On the putative HNH nuclease YajD from Ligilactobacillus salitolerans, the end of a helix runs into a long loop, forming a surface of methionines, polar side chains and exposed backbone. A 76-residue minibinder covers this patch, mainly with its first two helices. None of the binders here has been made or tested; structures and outcomes alike are predictions.

Target sequence: MIPFDHRYCDVHAPLHKQYQVTSHKQKLVDYKQYNRTQRDDKANSFYRTKQWEQVRNYVVNRDMNMCQVCGNTVTNRKIVDHCIRLEYCRNPLDTANLNTLCYRCHGIKTRMEKRMVEQGKENILQHAKFSWWKKAINEKL

Starting binder: NEANDDRPYSPEEMRMQKKGLRYFLREARAAGGVGPFSPQEIRNIRRLVRRLRRNASPDDPELLRELAEVERMLAQ

Each variant is made from the best design so far, the incumbent, and compared with it.

## Serine at 44

What does Asn44→Ser do in the binder's second helix? It lowers predicted affinity. Asn44 hydrogen-bonds to the backbone of target Arg62 and rests against Asp63 and Met66. With serine, the model cannot place the binder reliably, perhaps because the shorter side chain cannot reproduce that fit.

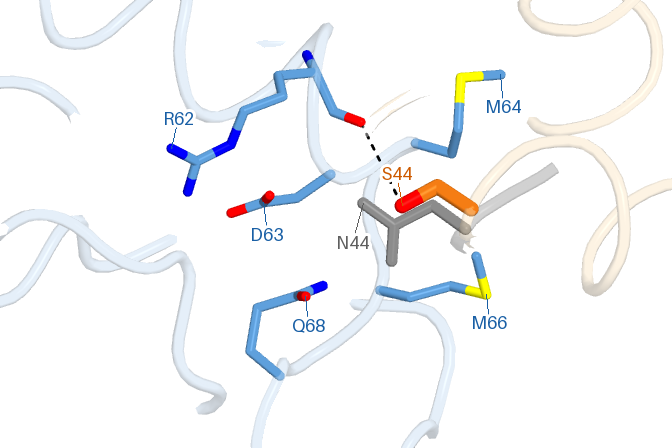
Asn44→Ser near target Arg62, Asp63, Met64, Met66 and Gln68, with the old side chain gray, the new one orange and target residues blue. Throughout, dashed lines are the polar contacts of just the one model drawn; the text goes by what most predictions agree on, which may be fewer bonds.

## Asparagine at 48

How does Leu48→Asn fare, one turn along the helix? It ranks worse. Leucine lies against target Met64, while the variant has no dependable docked position. A polar amide is probably a poor partner for the greasy methionine.

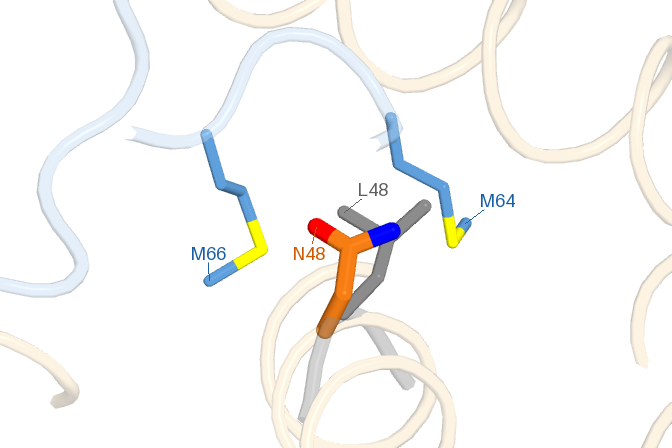
Leu48→Asn beside target Met64 and Met66.

## Alanine at 48

What about Leu48→Ala? The ranking is about the same, so the incumbent stays. Alanine still meets target Met64, although binder Asn44 loses its contact with target Met66. A small nonpolar group appears sufficient here.

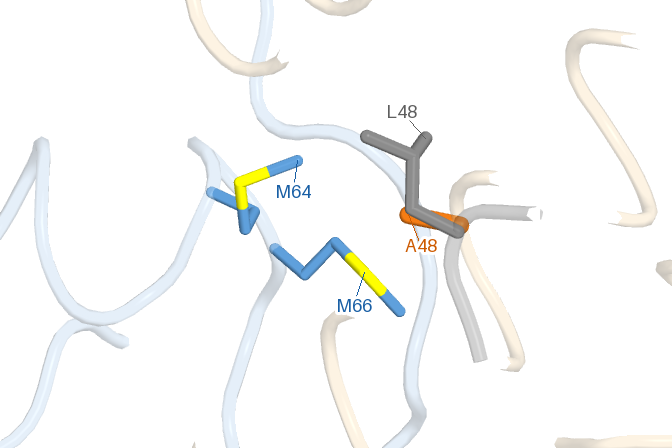
Leu48→Ala beside target Met64 and Met66.

## Isoleucine at 7

Does Arg7→Ile, in the binder's opening loop, make a difference? Predicted affinity hardly moves, and the edit is not kept. Arginine hydrogen-bonds to target Asn72, whereas isoleucine finds no lasting partner, suggesting that this bond contributes little.

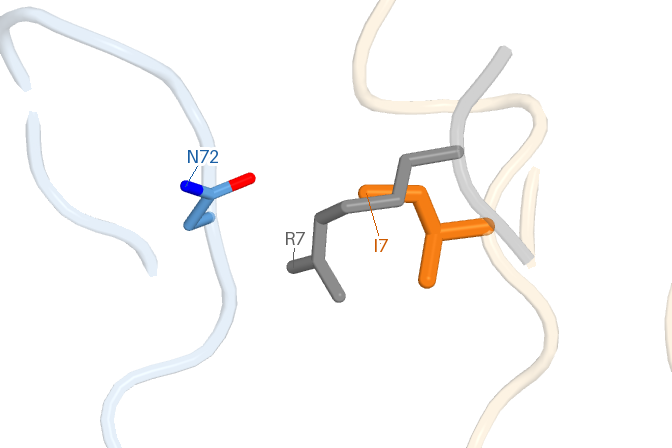
Arg7→Ile with target Asn72.

## Valine at 45

Where does Ile45→Val, in the second helix, leave the design? Roughly level with the incumbent, which remains. Isoleucine sits against target Met64, and valine, one carbon smaller, only grazes it. That much trimming seems tolerable.

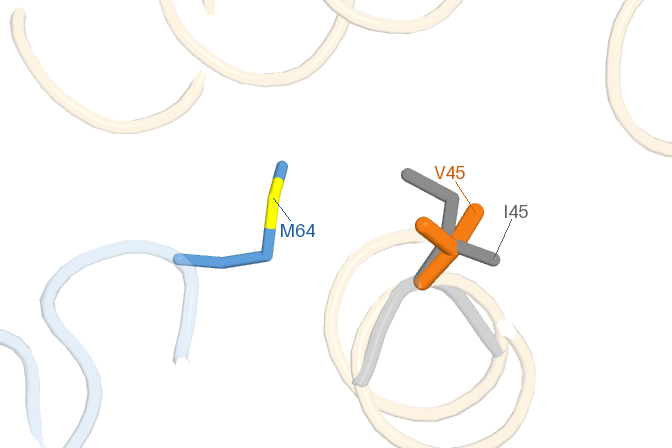
Ile45→Val near target Met64, with the old binder overlaid on the new pose.

## Isoleucine at 17

What follows from Gln17→Ile in the first helix? The variant is less likely to bind, by the model. Glutamine hydrogen-bonds to target Thr73 and the backbone of Met64. Isoleucine's side chain can form neither bond, which may explain why no convincing complex emerges.

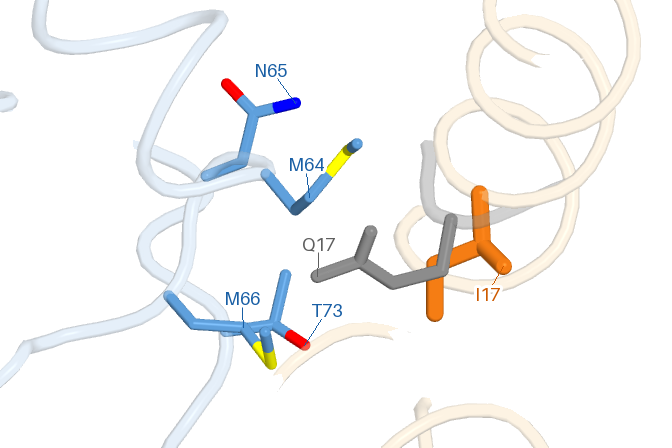
Gln17→Ile near target Met64, Asn65, Met66 and Thr73, with the variant overlaid on the earlier pose.

## Histidine at 44

How does Asn44→His compare? It scores below the incumbent, and its placement is uncertain. Histidine can form hydrogen bonds, but its ring may not fit where asparagine meets the target's Arg62 backbone and Asp63.

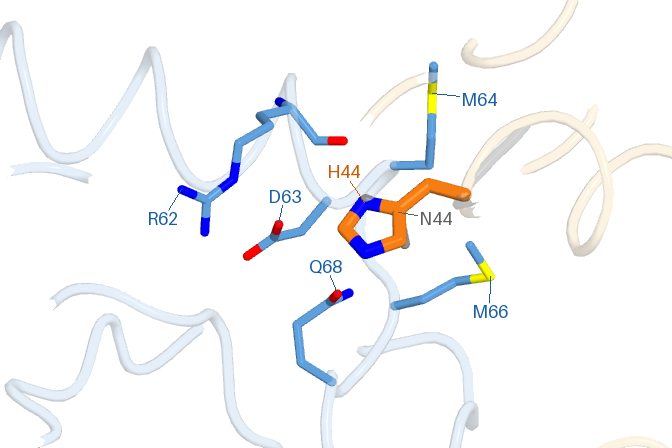
Asn44→His near target Arg62, Asp63, Met64, Met66 and Gln68, with the variant overlaid on the earlier pose.

## Methionine at 37

What does Phe37→Met do in the loop between the first two helices? Predicted affinity is higher, and this variant becomes the incumbent. Neither side chain touches the target consistently. Binder Glu41 gains a hydrogen bond to target Tyr58, so the effect may be indirect, but the contacts do not establish a cause.

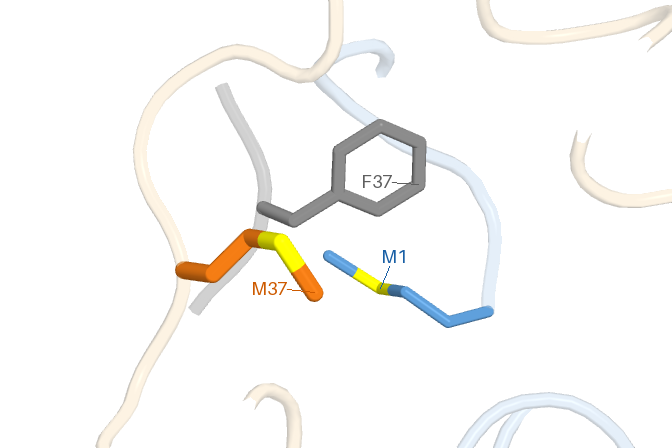
Phe37→Met, shown with target Met1.

## Alanine at 45

With Met37 in place, how does Ile45→Ala fare? It ranks far worse. Ile45 only brushes target Met64 in the incumbent, yet alanine leaves the binder without a reliable pose. So slight a contact hardly explains the drop. Since valine was tolerated earlier, some bulk may be needed here to support the binder's own helices.

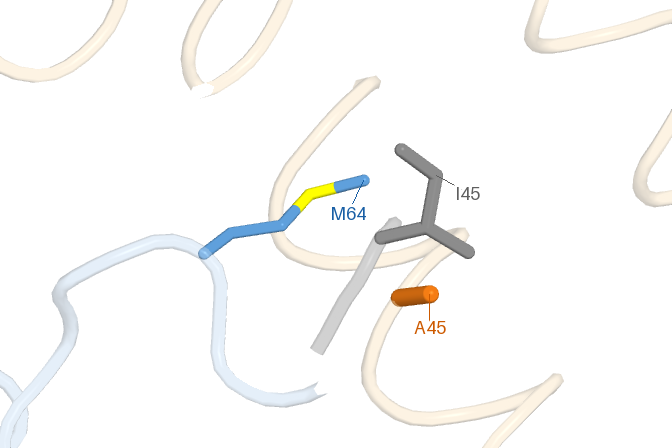
Ile45→Ala near target Met64.

## Isoleucine at 16

What is the effect of Met16→Ile in the first helix? The variant scores far above the incumbent and replaces it. Methionine lies against target Asn65, Thr75 and Lys78; isoleucine keeps the first two and trades Lys78 for Thr73. Its compact, branched shape may nest better against the loop's threonines, with less flexibility to lose on docking.

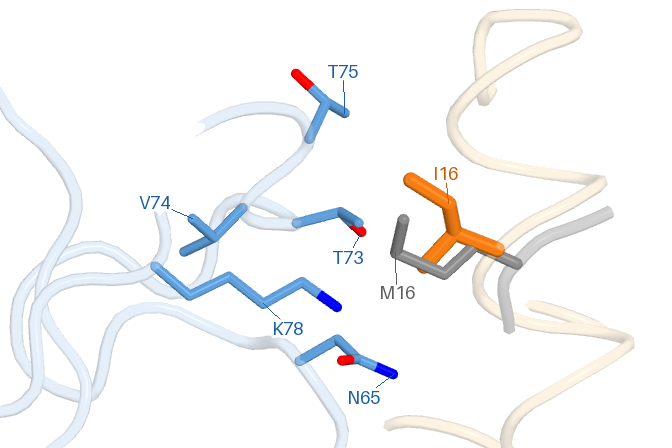
Met16→Ile among target Asn65, Thr73, Val74, Thr75 and Lys78.

## Lysine at 44

How does this incumbent respond to Asn44→Lys? Predicted affinity is much lower. Here Asn44 hydrogen-bonds to target Gln68 as well as the Arg62 backbone. Lysine instead bonds to target Asn99 and brings its positive charge close to that of Arg62, while binder Gln40 loses hydrogen bonds to target Asp63, Gln68 and Asn99. Repulsion and extra length plausibly disrupt this polar network.

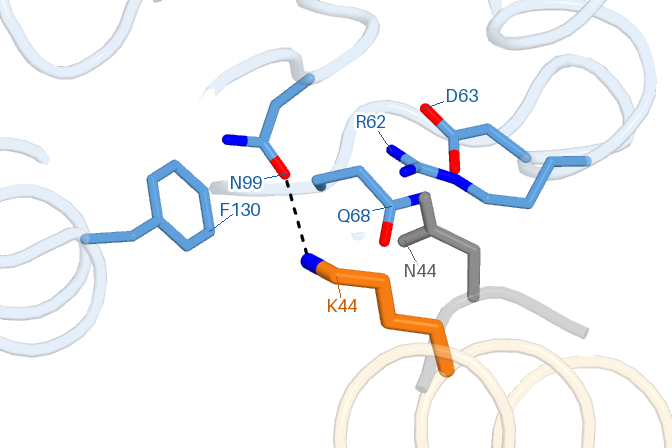
Asn44→Lys near target Arg62, Asp63, Gln68, Asn99 and Phe130, with the old binder overlaid on the new pose.

## Tyrosine at 13

What happens with Glu13→Tyr in the first helix? By the model, binding becomes much less likely. Glutamate rests against target Thr73, and the variant has no trustworthy docking arrangement. The aromatic ring may be too bulky beside this loop.

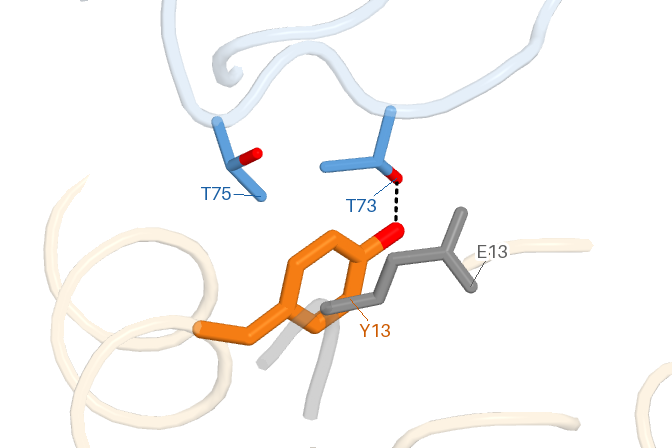
Glu13→Tyr beside target Thr73 and Thr75.

## Alanine at 48, revisited

What does Leu48→Ala do now that Met37 and Ile16 are present? It ranks far better and is carried forward. Alanine touches target Met64 as leucine does, and the differences lie elsewhere. Binder Glu2 gains a salt bridge to target Lys134, binder Asn4 a hydrogen bond to target Asn72, and the binder's Ile16 backbone one to target Asn65.

There are losses too: binder Glu12 and Gln17 no longer pack against target Thr75 and Thr73, respectively, and binder Gln40 gives up its bond to target Asp63. The smaller side chain may let the binder settle differently. Because the same edit was neutral earlier, its benefit seems to depend on one or both intervening edits.

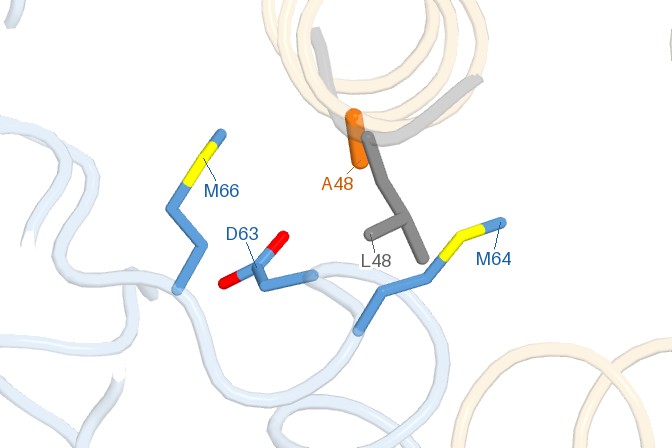
Leu48→Ala near target Asp63, Met64 and Met66, with the old binder overlaid on the new pose.

## Serine at 44, revisited

And Asn44→Ser in this new setting? It scores far below the incumbent. Asn44 now hydrogen-bonds to target Asp63 and Asn99 and leans on Gln68. Serine bonds to Asp63 and Gln68 but misses Asn99. Binder Tyr23, Phe24 and Glu41 also lose contacts with target Asn57, Tyr58 and Thr95, respectively, suggesting that asparagine's reach helps position both helices.

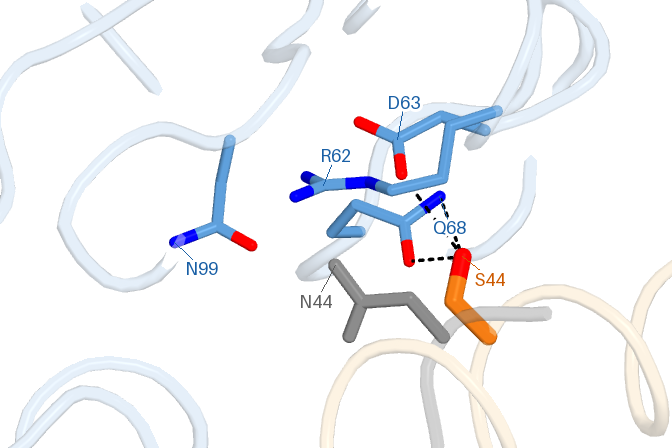
Asn44→Ser among target Arg62, Asp63, Gln68 and Asn99.

## Arginine at 21

How does Leu21→Arg play out in the first helix? Predicted affinity falls sharply. Leucine presses against target Met64, which arginine scarcely contacts, and binder Tyr23 loses its hydrogen bond to target Asn57. As at position 48, the methionine appears to prefer a nonpolar neighbor.

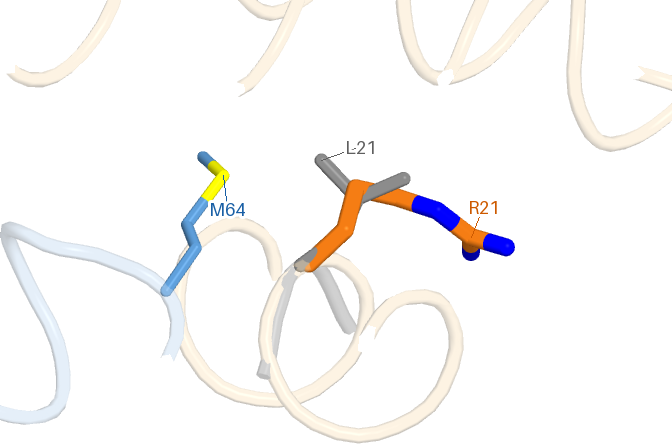
Leu21→Arg near target Met64, with the old binder overlaid on the new pose.

## Methionine at 4

What comes of Asn4→Met in the opening loop? The variant ranks much worse. Asparagine hydrogen-bonds to target Asn72 and the backbone of Cys70, whereas methionine simply rests on Cys70. Binder Val49 gains contact with target Met64, but the new packing apparently cannot make up for the lost bonds.

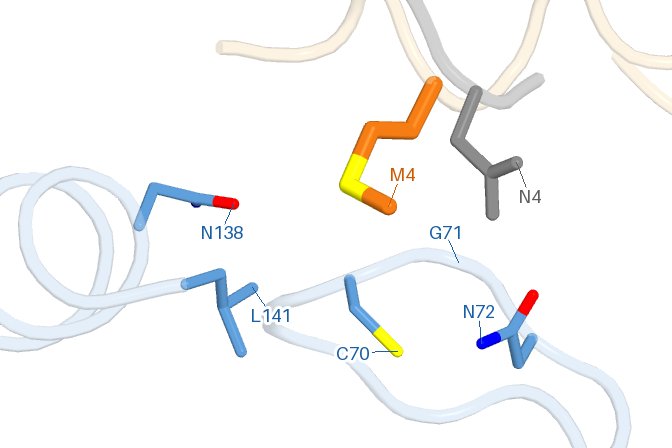
Asn4→Met near target Cys70, Gly71, Asn72, Asn138 and Leu141.

## What the predictions favor

The best design carries Phe37→Met, Met16→Ile and Leu48→Ala. It ranks far above the starting binder, and its interface is predicted with confidence.

Final binder: NEANDDRPYSPEEMRIQKKGLRYFLREARAAGGVGPMSPQEIRNIRRAVRRLRRNASPDDPELLRELAEVERMLAQ

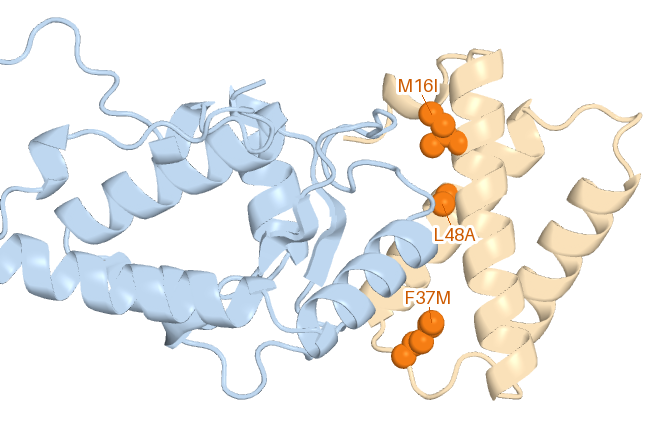
The final complex, with the target pale blue, the binder pale orange and side chains that differ from the start as orange spheres.

Around target Met64, the predictions favor nonpolar binder side chains: leucine at 21 and, alongside the other retained edits, alanine at 48. They also favor isoleucine at 16 against the target's Thr73 and Thr75, and more bulk than alanine at 45. Methionine is preferred to phenylalanine at 37, though it makes no steady contact with the target.

Against the target's polar groups and exposed backbone, they favor amides: binder Asn4 at target Cys70 and Asn72, Gln17 at Met64 and Thr73, and Asn44 at Asp63 and Asn99. The changes to avoid, by the model, are swapping Asn4 or Gln17 for a greasy residue, shortening, enlarging or charging Asn44, putting tyrosine at 13, and setting polar side chains at 21 or 48 against the target's methionine.